An arginine projected from one helix of the binding site, a positive charge beside a largely hydrophobic surface of strands and loops. It belonged to the target, a universal stress protein from Desulfitobacteriaceae, and the binder was an 80-residue miniprotein.

Target sequence: MFKKILVATDASEYSRRALQTALNLAQKFQAEIVLLFVAYTPEAYWGYNSAYSIQITREEIEERGWLTLGAALEGIDIKNIPLKKKMIQGHPSSVILEEIANENIDLVVMGSHGYGPIAGAVLGSVSQRVLRKATCPVLIVK

Starting binder: MLYLGIVKFEDFLKKYEESGDVDIVVSIPLTNGAIVQFQNLAKVTKESLEEFKKESEKYKSSEIKEALEKMKEIMEAFLK

Predicted complex (target, then binder):
Amino acid sequence: MFKKILVATDASEYSRRALQTALNLAQKFQAEIVLLFVAYTPEAYWGYNSAYSIQITREEIEERGWLTLGAALEGIDIKNIPLKKKMIQGHPSSVILEEIANENIDLVVMGSHGYGPIAGAVLGSVSQRVLRKATCPVLIVK
Amino acid sequence: MLYLGIVKFEDFLKKYEESGDVDIVVSIPLTNGAIVQFQNLAKVTKESLEEFKKESEKYKSSEIKEALEKMKEIMEAFLK
């Protein structure tokens, strides 16, 4: 029986369907949910004067992260499911994989793609990496 | 028809793309790098669950039996 479910979200349609699926499972398993947003900050985020990057402060990253978590939950009834919100900076797939151990996750639920579909791709790169490396079951919701 | 077997990740990707009406997929990893998978979880029926149980009885490995038990629990959660 599954007791702790990780839901990765970027507030996209894919990730919101994944969250609803996970809530339904959590009711049946009497499980709790960790709702995770990974704030992905590519190494190229540098000063504006370099003509290719926007510099983002830690505070701005946190604000966007909490807004994203709020958007992910908008209009979704979590009823009595225990749900913990987490925002972590880093590479999305690496953070998700590390959180399996850190939170003792026994099921990962995620969308097939991030924000918006990618033409011609079977799965988003984050989903593919998680599927290759996860140490627990992974559900992919299309 | 549900088939249980050890598939490499690349074979999973090919099958996933060829399955145009895929809704929910579960992947359960094995230590040798293969996965146990099931597609279209939202379409699980009592009949398909019974088929899964019969097919799973053929496996002797304790690791595979454990993965199939987890798969069964997930499939049951999608059954009405």

All structures and binding changes here were computed, with none measured in the lab.

The binder's second strand paired with the target strand running from Val138 toward Lys142. Its first helix lay against target Leu123, Gln128, Leu131 and that arginine, Arg132, while its third helix met Phe2, Thr21, Leu25 and Phe29. Each trial mutated the baseline, the best design up to that point.

## Trial 1: A77V

A77V, in the binder's third helix, was predicted to destabilize the complex. Ala77 had touched target Phe29 and made a backbone hydrogen bond to Lys28. Valine packed against target Leu25, Lys28 and Phe29, but the bond disappeared, as did binder Phe78's contact with Leu25. The extra bulk may have unsettled its neighbour.

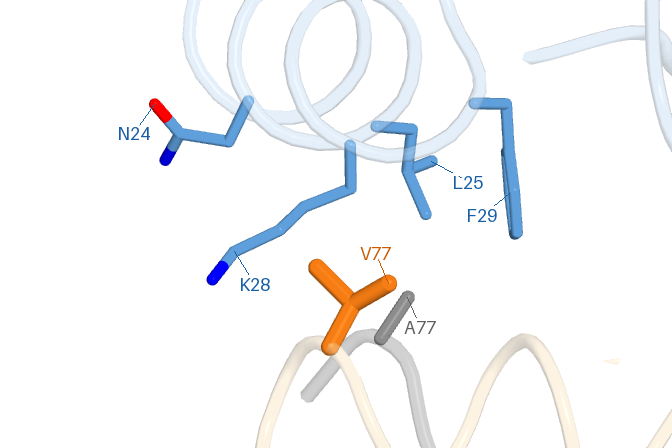
A77V beside target Leu25, Lys28 and Phe29, with the old side chain gray, the new one orange and target residues blue. These views use one predicted model apiece and draw its polar contacts as dashes; the text goes by what most predictions agree on, which may be fewer bonds.

## Trial 2: Q37G

Q37G, in the third strand, was predicted to be advantageous and became the baseline. Neither residue contacted the target consistently. Elsewhere, binder Val25 gained packing against target Ile140, contacts around target Met1 rearranged, and binder Phe12 lost Leu131. The benefit was presumably indirect, and the contacts did not explain it.

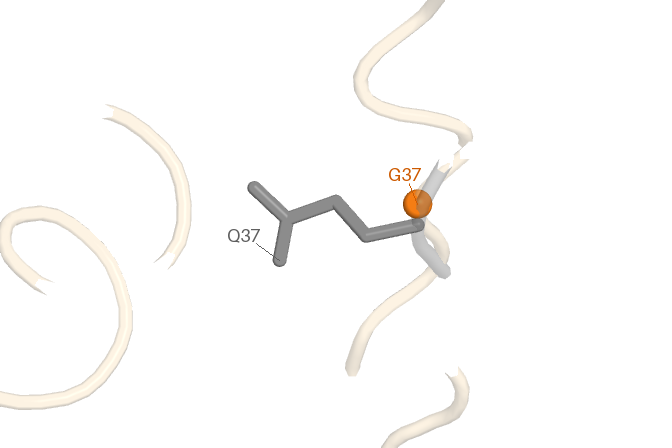
Q37G, with no target residue close enough to be drawn.

## Trial 3: S27L

The second-strand mutation S27L was predicted to be damaging. Leucine kept serine's backbone bond to target Val138 and added packing on Leu131, but binder Pro29 lost Thr135 and Cys136. A long side chain may have shifted the end of the strand.

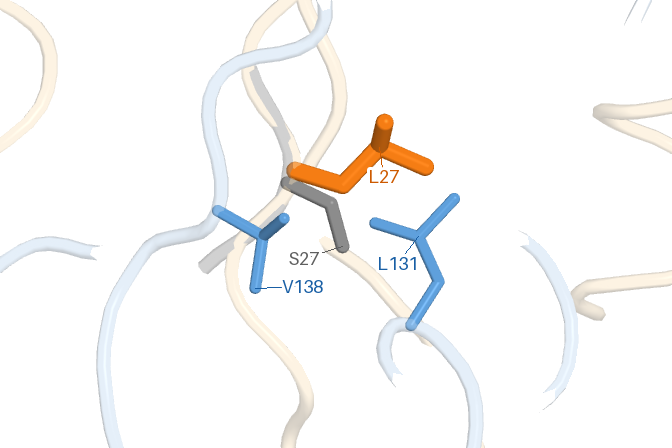
S27L with target Leu131 and Val138.

## Trial 4: V26M

V26M, on the same strand, was predicted to be tolerated, leaving the baseline unchanged. Valine had only grazed target Pro137, Val138 and Leu139, whereas methionine packed against Phe2 and Pro137. Its longer reach brought no net benefit.

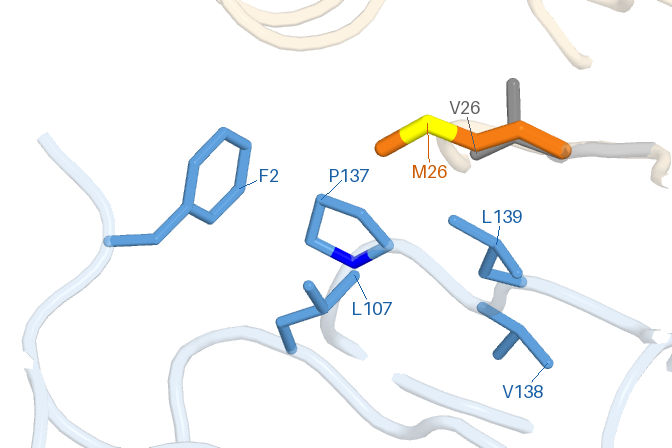
V26M near target Phe2, Pro137 and Leu139.

## Trial 5: A77Q

A77Q, in the third helix, was predicted to destabilize the complex. Glutamine covered target Leu25, Lys28 and Phe29 and, unlike valine, kept alanine's backbone bond to Lys28. Preserving that bond was therefore not enough. Placing a polar amide among hydrophobic groups may have carried a cost.

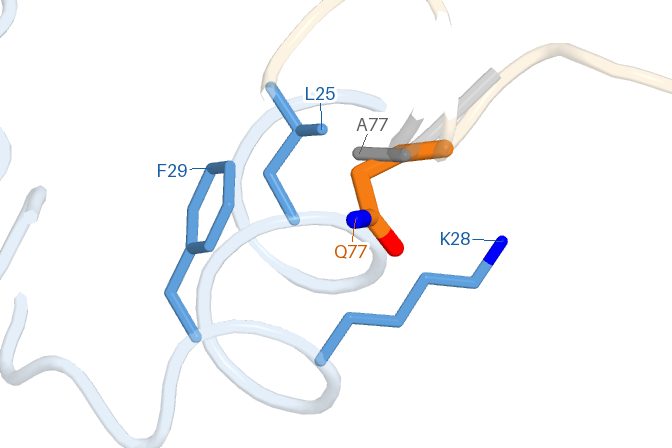
A77Q against target Leu25, Lys28 and Phe29.

## Trial 6: V25L

V25L, in the second strand, was predicted to stabilize the complex and was carried forward. Leucine retained valine's backbone bond and packing with target Ile140 while also reaching Leu131. Binder Tyr16 picked up target Ala121 as well. A slightly longer aliphatic chain probably filled the space between the target's strand and helix.

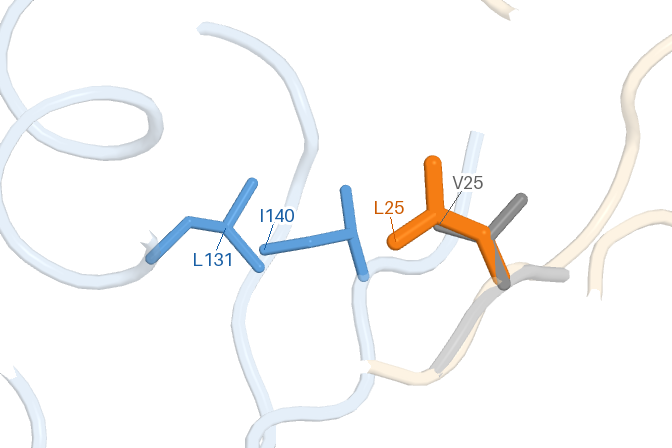
V25L with target Leu131 and Ile140.

## Trial 7: D23N

The loop mutation D23N was predicted to be damaging. Both residues formed a backbone bond with target Lys142, although binder Tyr16 lost Ala121 in the variant. Removing a negative charge near the lysine may have mattered, but no salt bridge had been seen there.

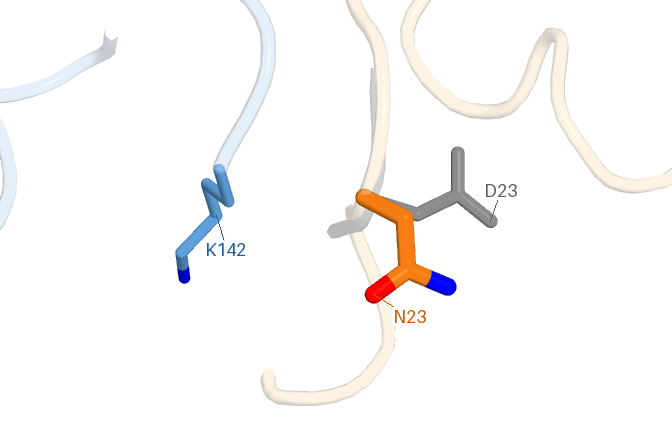
D23N beside target Lys142.

## Trial 8: L25T, S27V and M75I

L25T and S27V in the second strand, together with M75I in the third helix, were predicted to be advantageous, and all three entered the baseline. Thr25 kept the backbone bond to target Ile140 but gave up leucine's packing on Ile140 and Leu131. Val27 now covered Leu131 while keeping serine's bond to Val138. Position 75 had no lasting target contact before or after.

Threonine and valine both favor strands, and compact Val27 may have fitted where leucine had not. No single mutation could be credited, however.

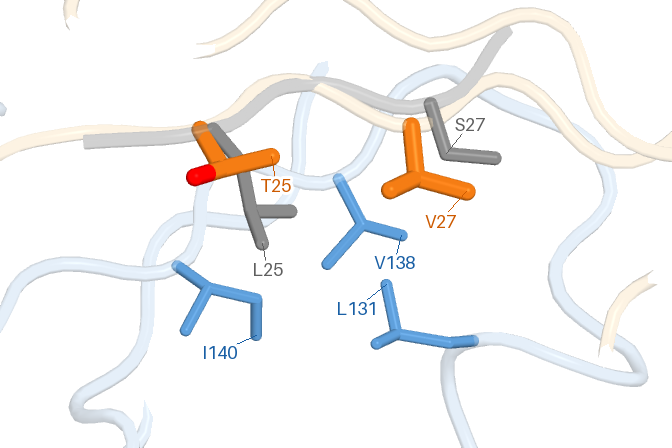
L25T and S27V with target Leu131, Val138 and Ile140.

## Trial 9: Y16R

Y16R, in the first helix, was predicted to destabilize the complex. Tyrosine had rested on target Val122 and Leu123, whereas arginine only brushed these residues, Ser112 and Ile140. A flexible, charged chain was probably a poor substitute for a ring against this hydrophobic loop.

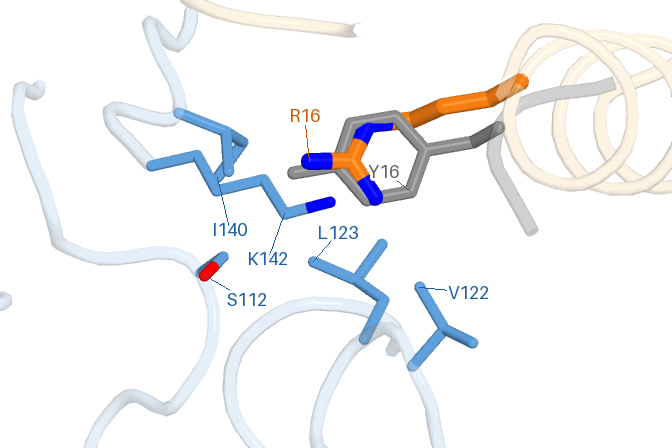
Y16R near target Ser112, Val122, Leu123 and Ile140.

## Trial 10: T25F

On the second strand, T25F was predicted to be damaging. Phenylalanine kept threonine's backbone bond to target Ile140 and added packing on Leu123, Leu131 and Ile140. Meanwhile, binder Phe9 and Leu13 both lost target Gln128. Leucine had helped here earlier, but a ring beside Val27 may have been bulky enough to displace the first helix.

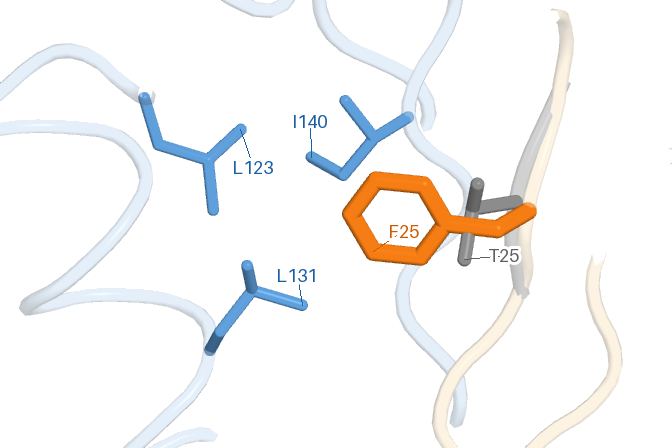
T25F among target Leu123, Leu131 and Ile140.

## Trial 11: V26A, I28V and P29A

Combining V26A, I28V and P29A in the second strand was predicted to destabilize the complex severely. The original residues had packed against target Leu139, Pro137 and Ala134, respectively. The variant could not be placed reliably, so its contacts were unknown. Trimming all three probably removed too much hydrophobic surface, though their separate effects were unresolved.

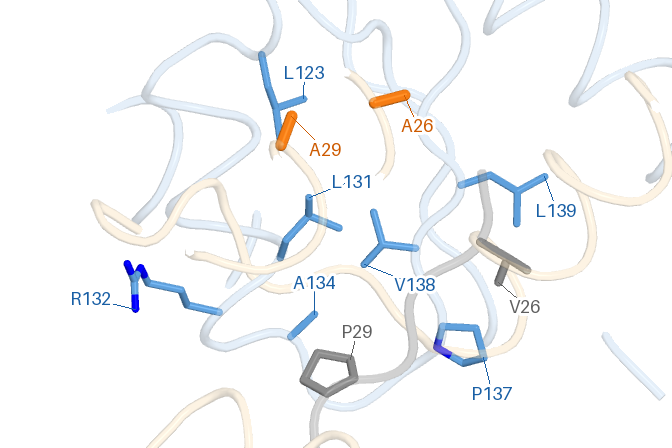
V26A and P29A laid onto the earlier design's pose, near target Ala134, Pro137 and Leu139.

## Trial 12: F78N

F78N, near the end of the third helix, was predicted to be highly damaging. Phenylalanine had packed against target Thr21, Leu25 and Leu139, while asparagine scarcely reached the first two. The distant salt bridge between binder Glu10 and target Arg132 also vanished. This suggested that the ring was a hydrophobic anchor helping to position the whole binder.

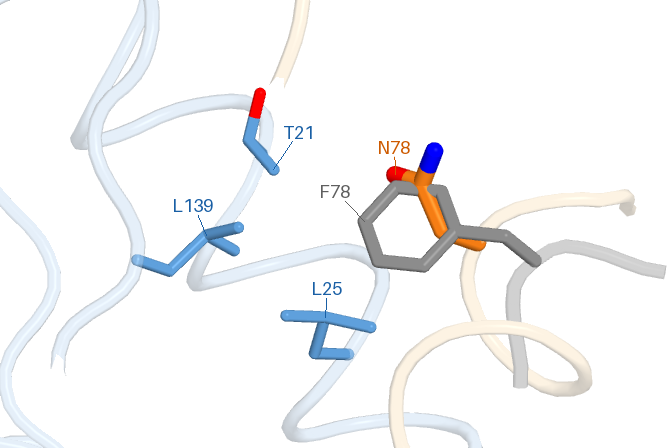
F78N with target Thr21, Leu25 and Leu139.

## Trial 13: Y16L

The first-helix mutation Y16L was predicted to destabilize the complex. Leucine touched target Val122 and Leu123 just as tyrosine had, so the contacts offered no clear explanation. Taken with the arginine result, this hinted that tyrosine's broad, flat shape mattered beyond hydrophobicity alone.

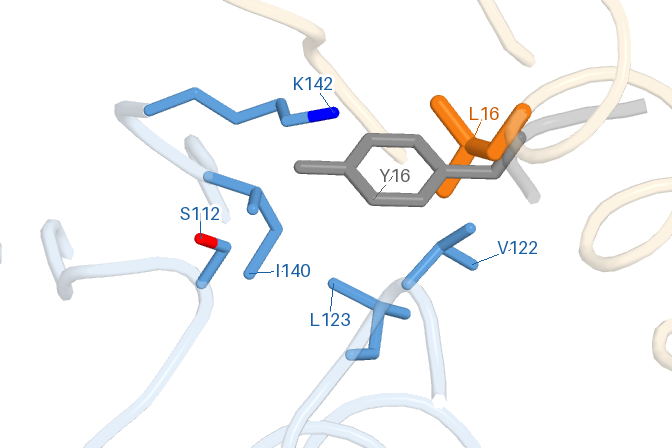
Y16L near target Val122 and Leu123.

## Trial 14: F9M

F9M, also in the first helix, was predicted to be very damaging. Methionine retained phenylalanine's contacts with target Leu131 and Arg132 but lost Gln128. Along the strand, binder Ile24 lost target Val141 and binder Val26 lost Leu139. A rigid ring, which can lie flat against an arginine, probably steadied the interface better than a flexible chain.

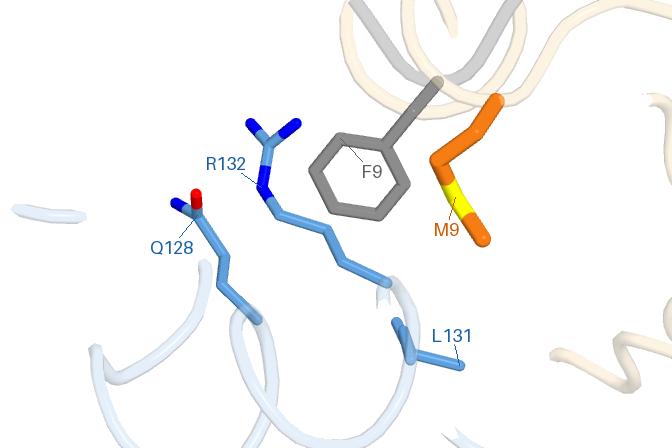
F9M against target Gln128, Leu131 and Arg132.

## Trial 15: A77V

Repeated on the newer baseline, A77V was predicted to be tolerated, though it was not adopted. Valine again traded the backbone bond to target Lys28 for wider packing on Leu25, Lys28 and Phe29. This time binder Phe78 lost Leu139 but kept Leu25. The cost of valine at this helix position seemed to depend on the surrounding design.

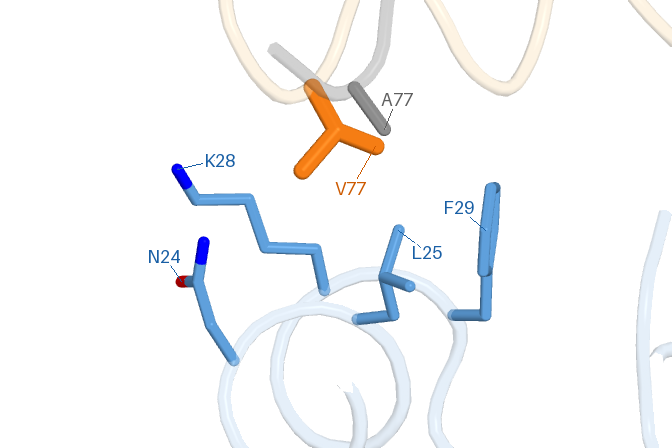
A77V with target Leu25, Lys28 and Phe29.

## Trial 16: V26M

V26M was again predicted to be neutral, and valine stayed. Both side chains now packed against target Leu139, suggesting that this strand position accepted either hydrophobic shape.

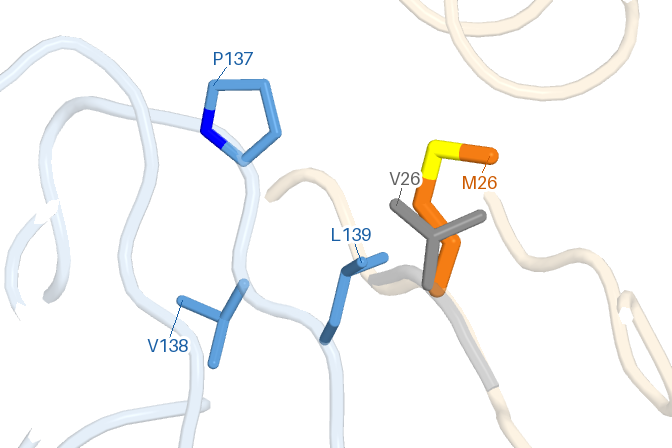
V26M beside target Pro137, Val138 and Leu139.

## Trial 17: I74W

I74W, in the third helix, was predicted to destabilize the complex greatly. Isoleucine had nestled among target Phe2, Pro137 and Leu139, and no trustworthy binding arrangement emerged with tryptophan. Its double ring was probably too large for that space.

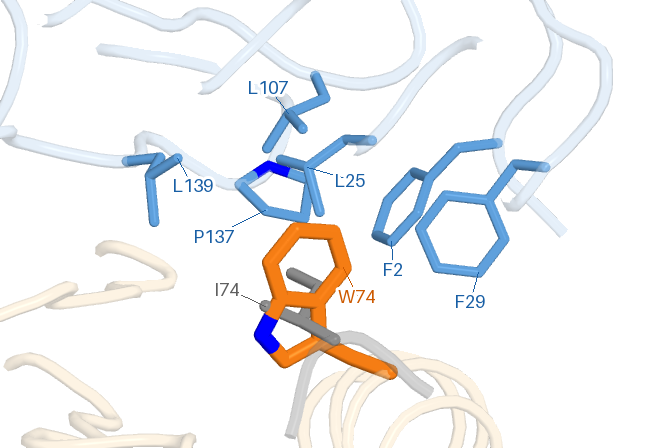
I74W among target Phe2, Pro137 and Leu139.

## Trial 18: F12A, I24V and F78D

Together, F12A in the first helix, I24V in the second strand and F78D in the third helix were predicted to be severely damaging. Binder Phe12 had covered target Leu131, Ile24 had met Leu139 and Val141, and Phe78 had rested on Thr21, Leu25 and Leu139. The variant's placement was too uncertain to assign contacts. A charge at position 78 was a plausible contributor, given the asparagine result, but was not tested alone.

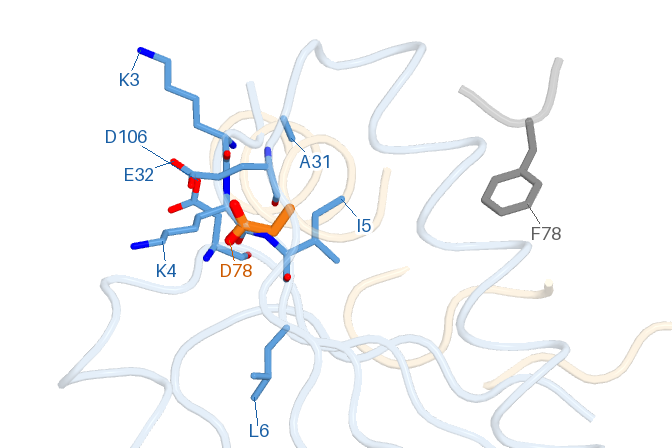
F78D laid onto the earlier design's pose, with target residues including Lys4, Ile5 and Leu6.

## The resulting design

The best design came from trial 8 and differed from the start by V25T, S27V, Q37G and M75I. It was predicted to form a far more stable complex than the starting binder, and its interface was modelled with confidence.

Final binder: MLYLGIVKFEDFLKKYEESGDVDITVVIPLTNGAIVGFQNLAKVTKESLEEFKKESEKYKSSEIKEALEKMKEIIEAFLK

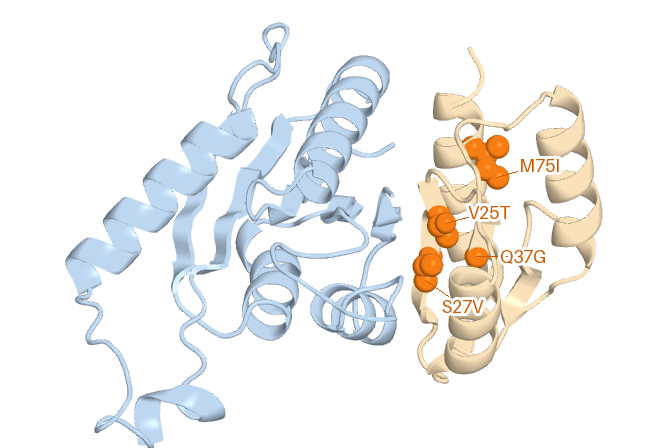
The final complex, with the target pale blue, the binder pale orange and side chains that differ from the start as orange spheres.

## What this target wants

The predictions favored a binder strand paired with the target's, through backbone bonds from positions 23, 25 and 27 to Lys142, Ile140 and Val138. Aspartate was preferred to asparagine at 23. Target Leu131 was best covered by a modest aliphatic side chain, either Leu25 or Val27 alongside Thr25. Binder Ile24, Ile28, Pro29 and valine or methionine at 26 supplied further hydrophobic packing.

On the flanking helices, the predictions favored aromatic residues: Phe9 against target Gln128, Leu131 and Arg132, Tyr16 against Val122 and Leu123, and Phe78 against Thr21, Leu25 and Leu139. Position 74 suited a medium-sized hydrophobic residue, and nothing tried at 77 improved on alanine. Binder Glu10 paired with target Arg132, although its contribution was never isolated.

The predictions argued against replacing those aromatic anchors, shrinking several packing residues at once, or introducing leucine at 27, phenylalanine at 25, tryptophan at 74 or glutamine at 77. A side chain that touched more of the target often failed to help, especially when contacts elsewhere were lost.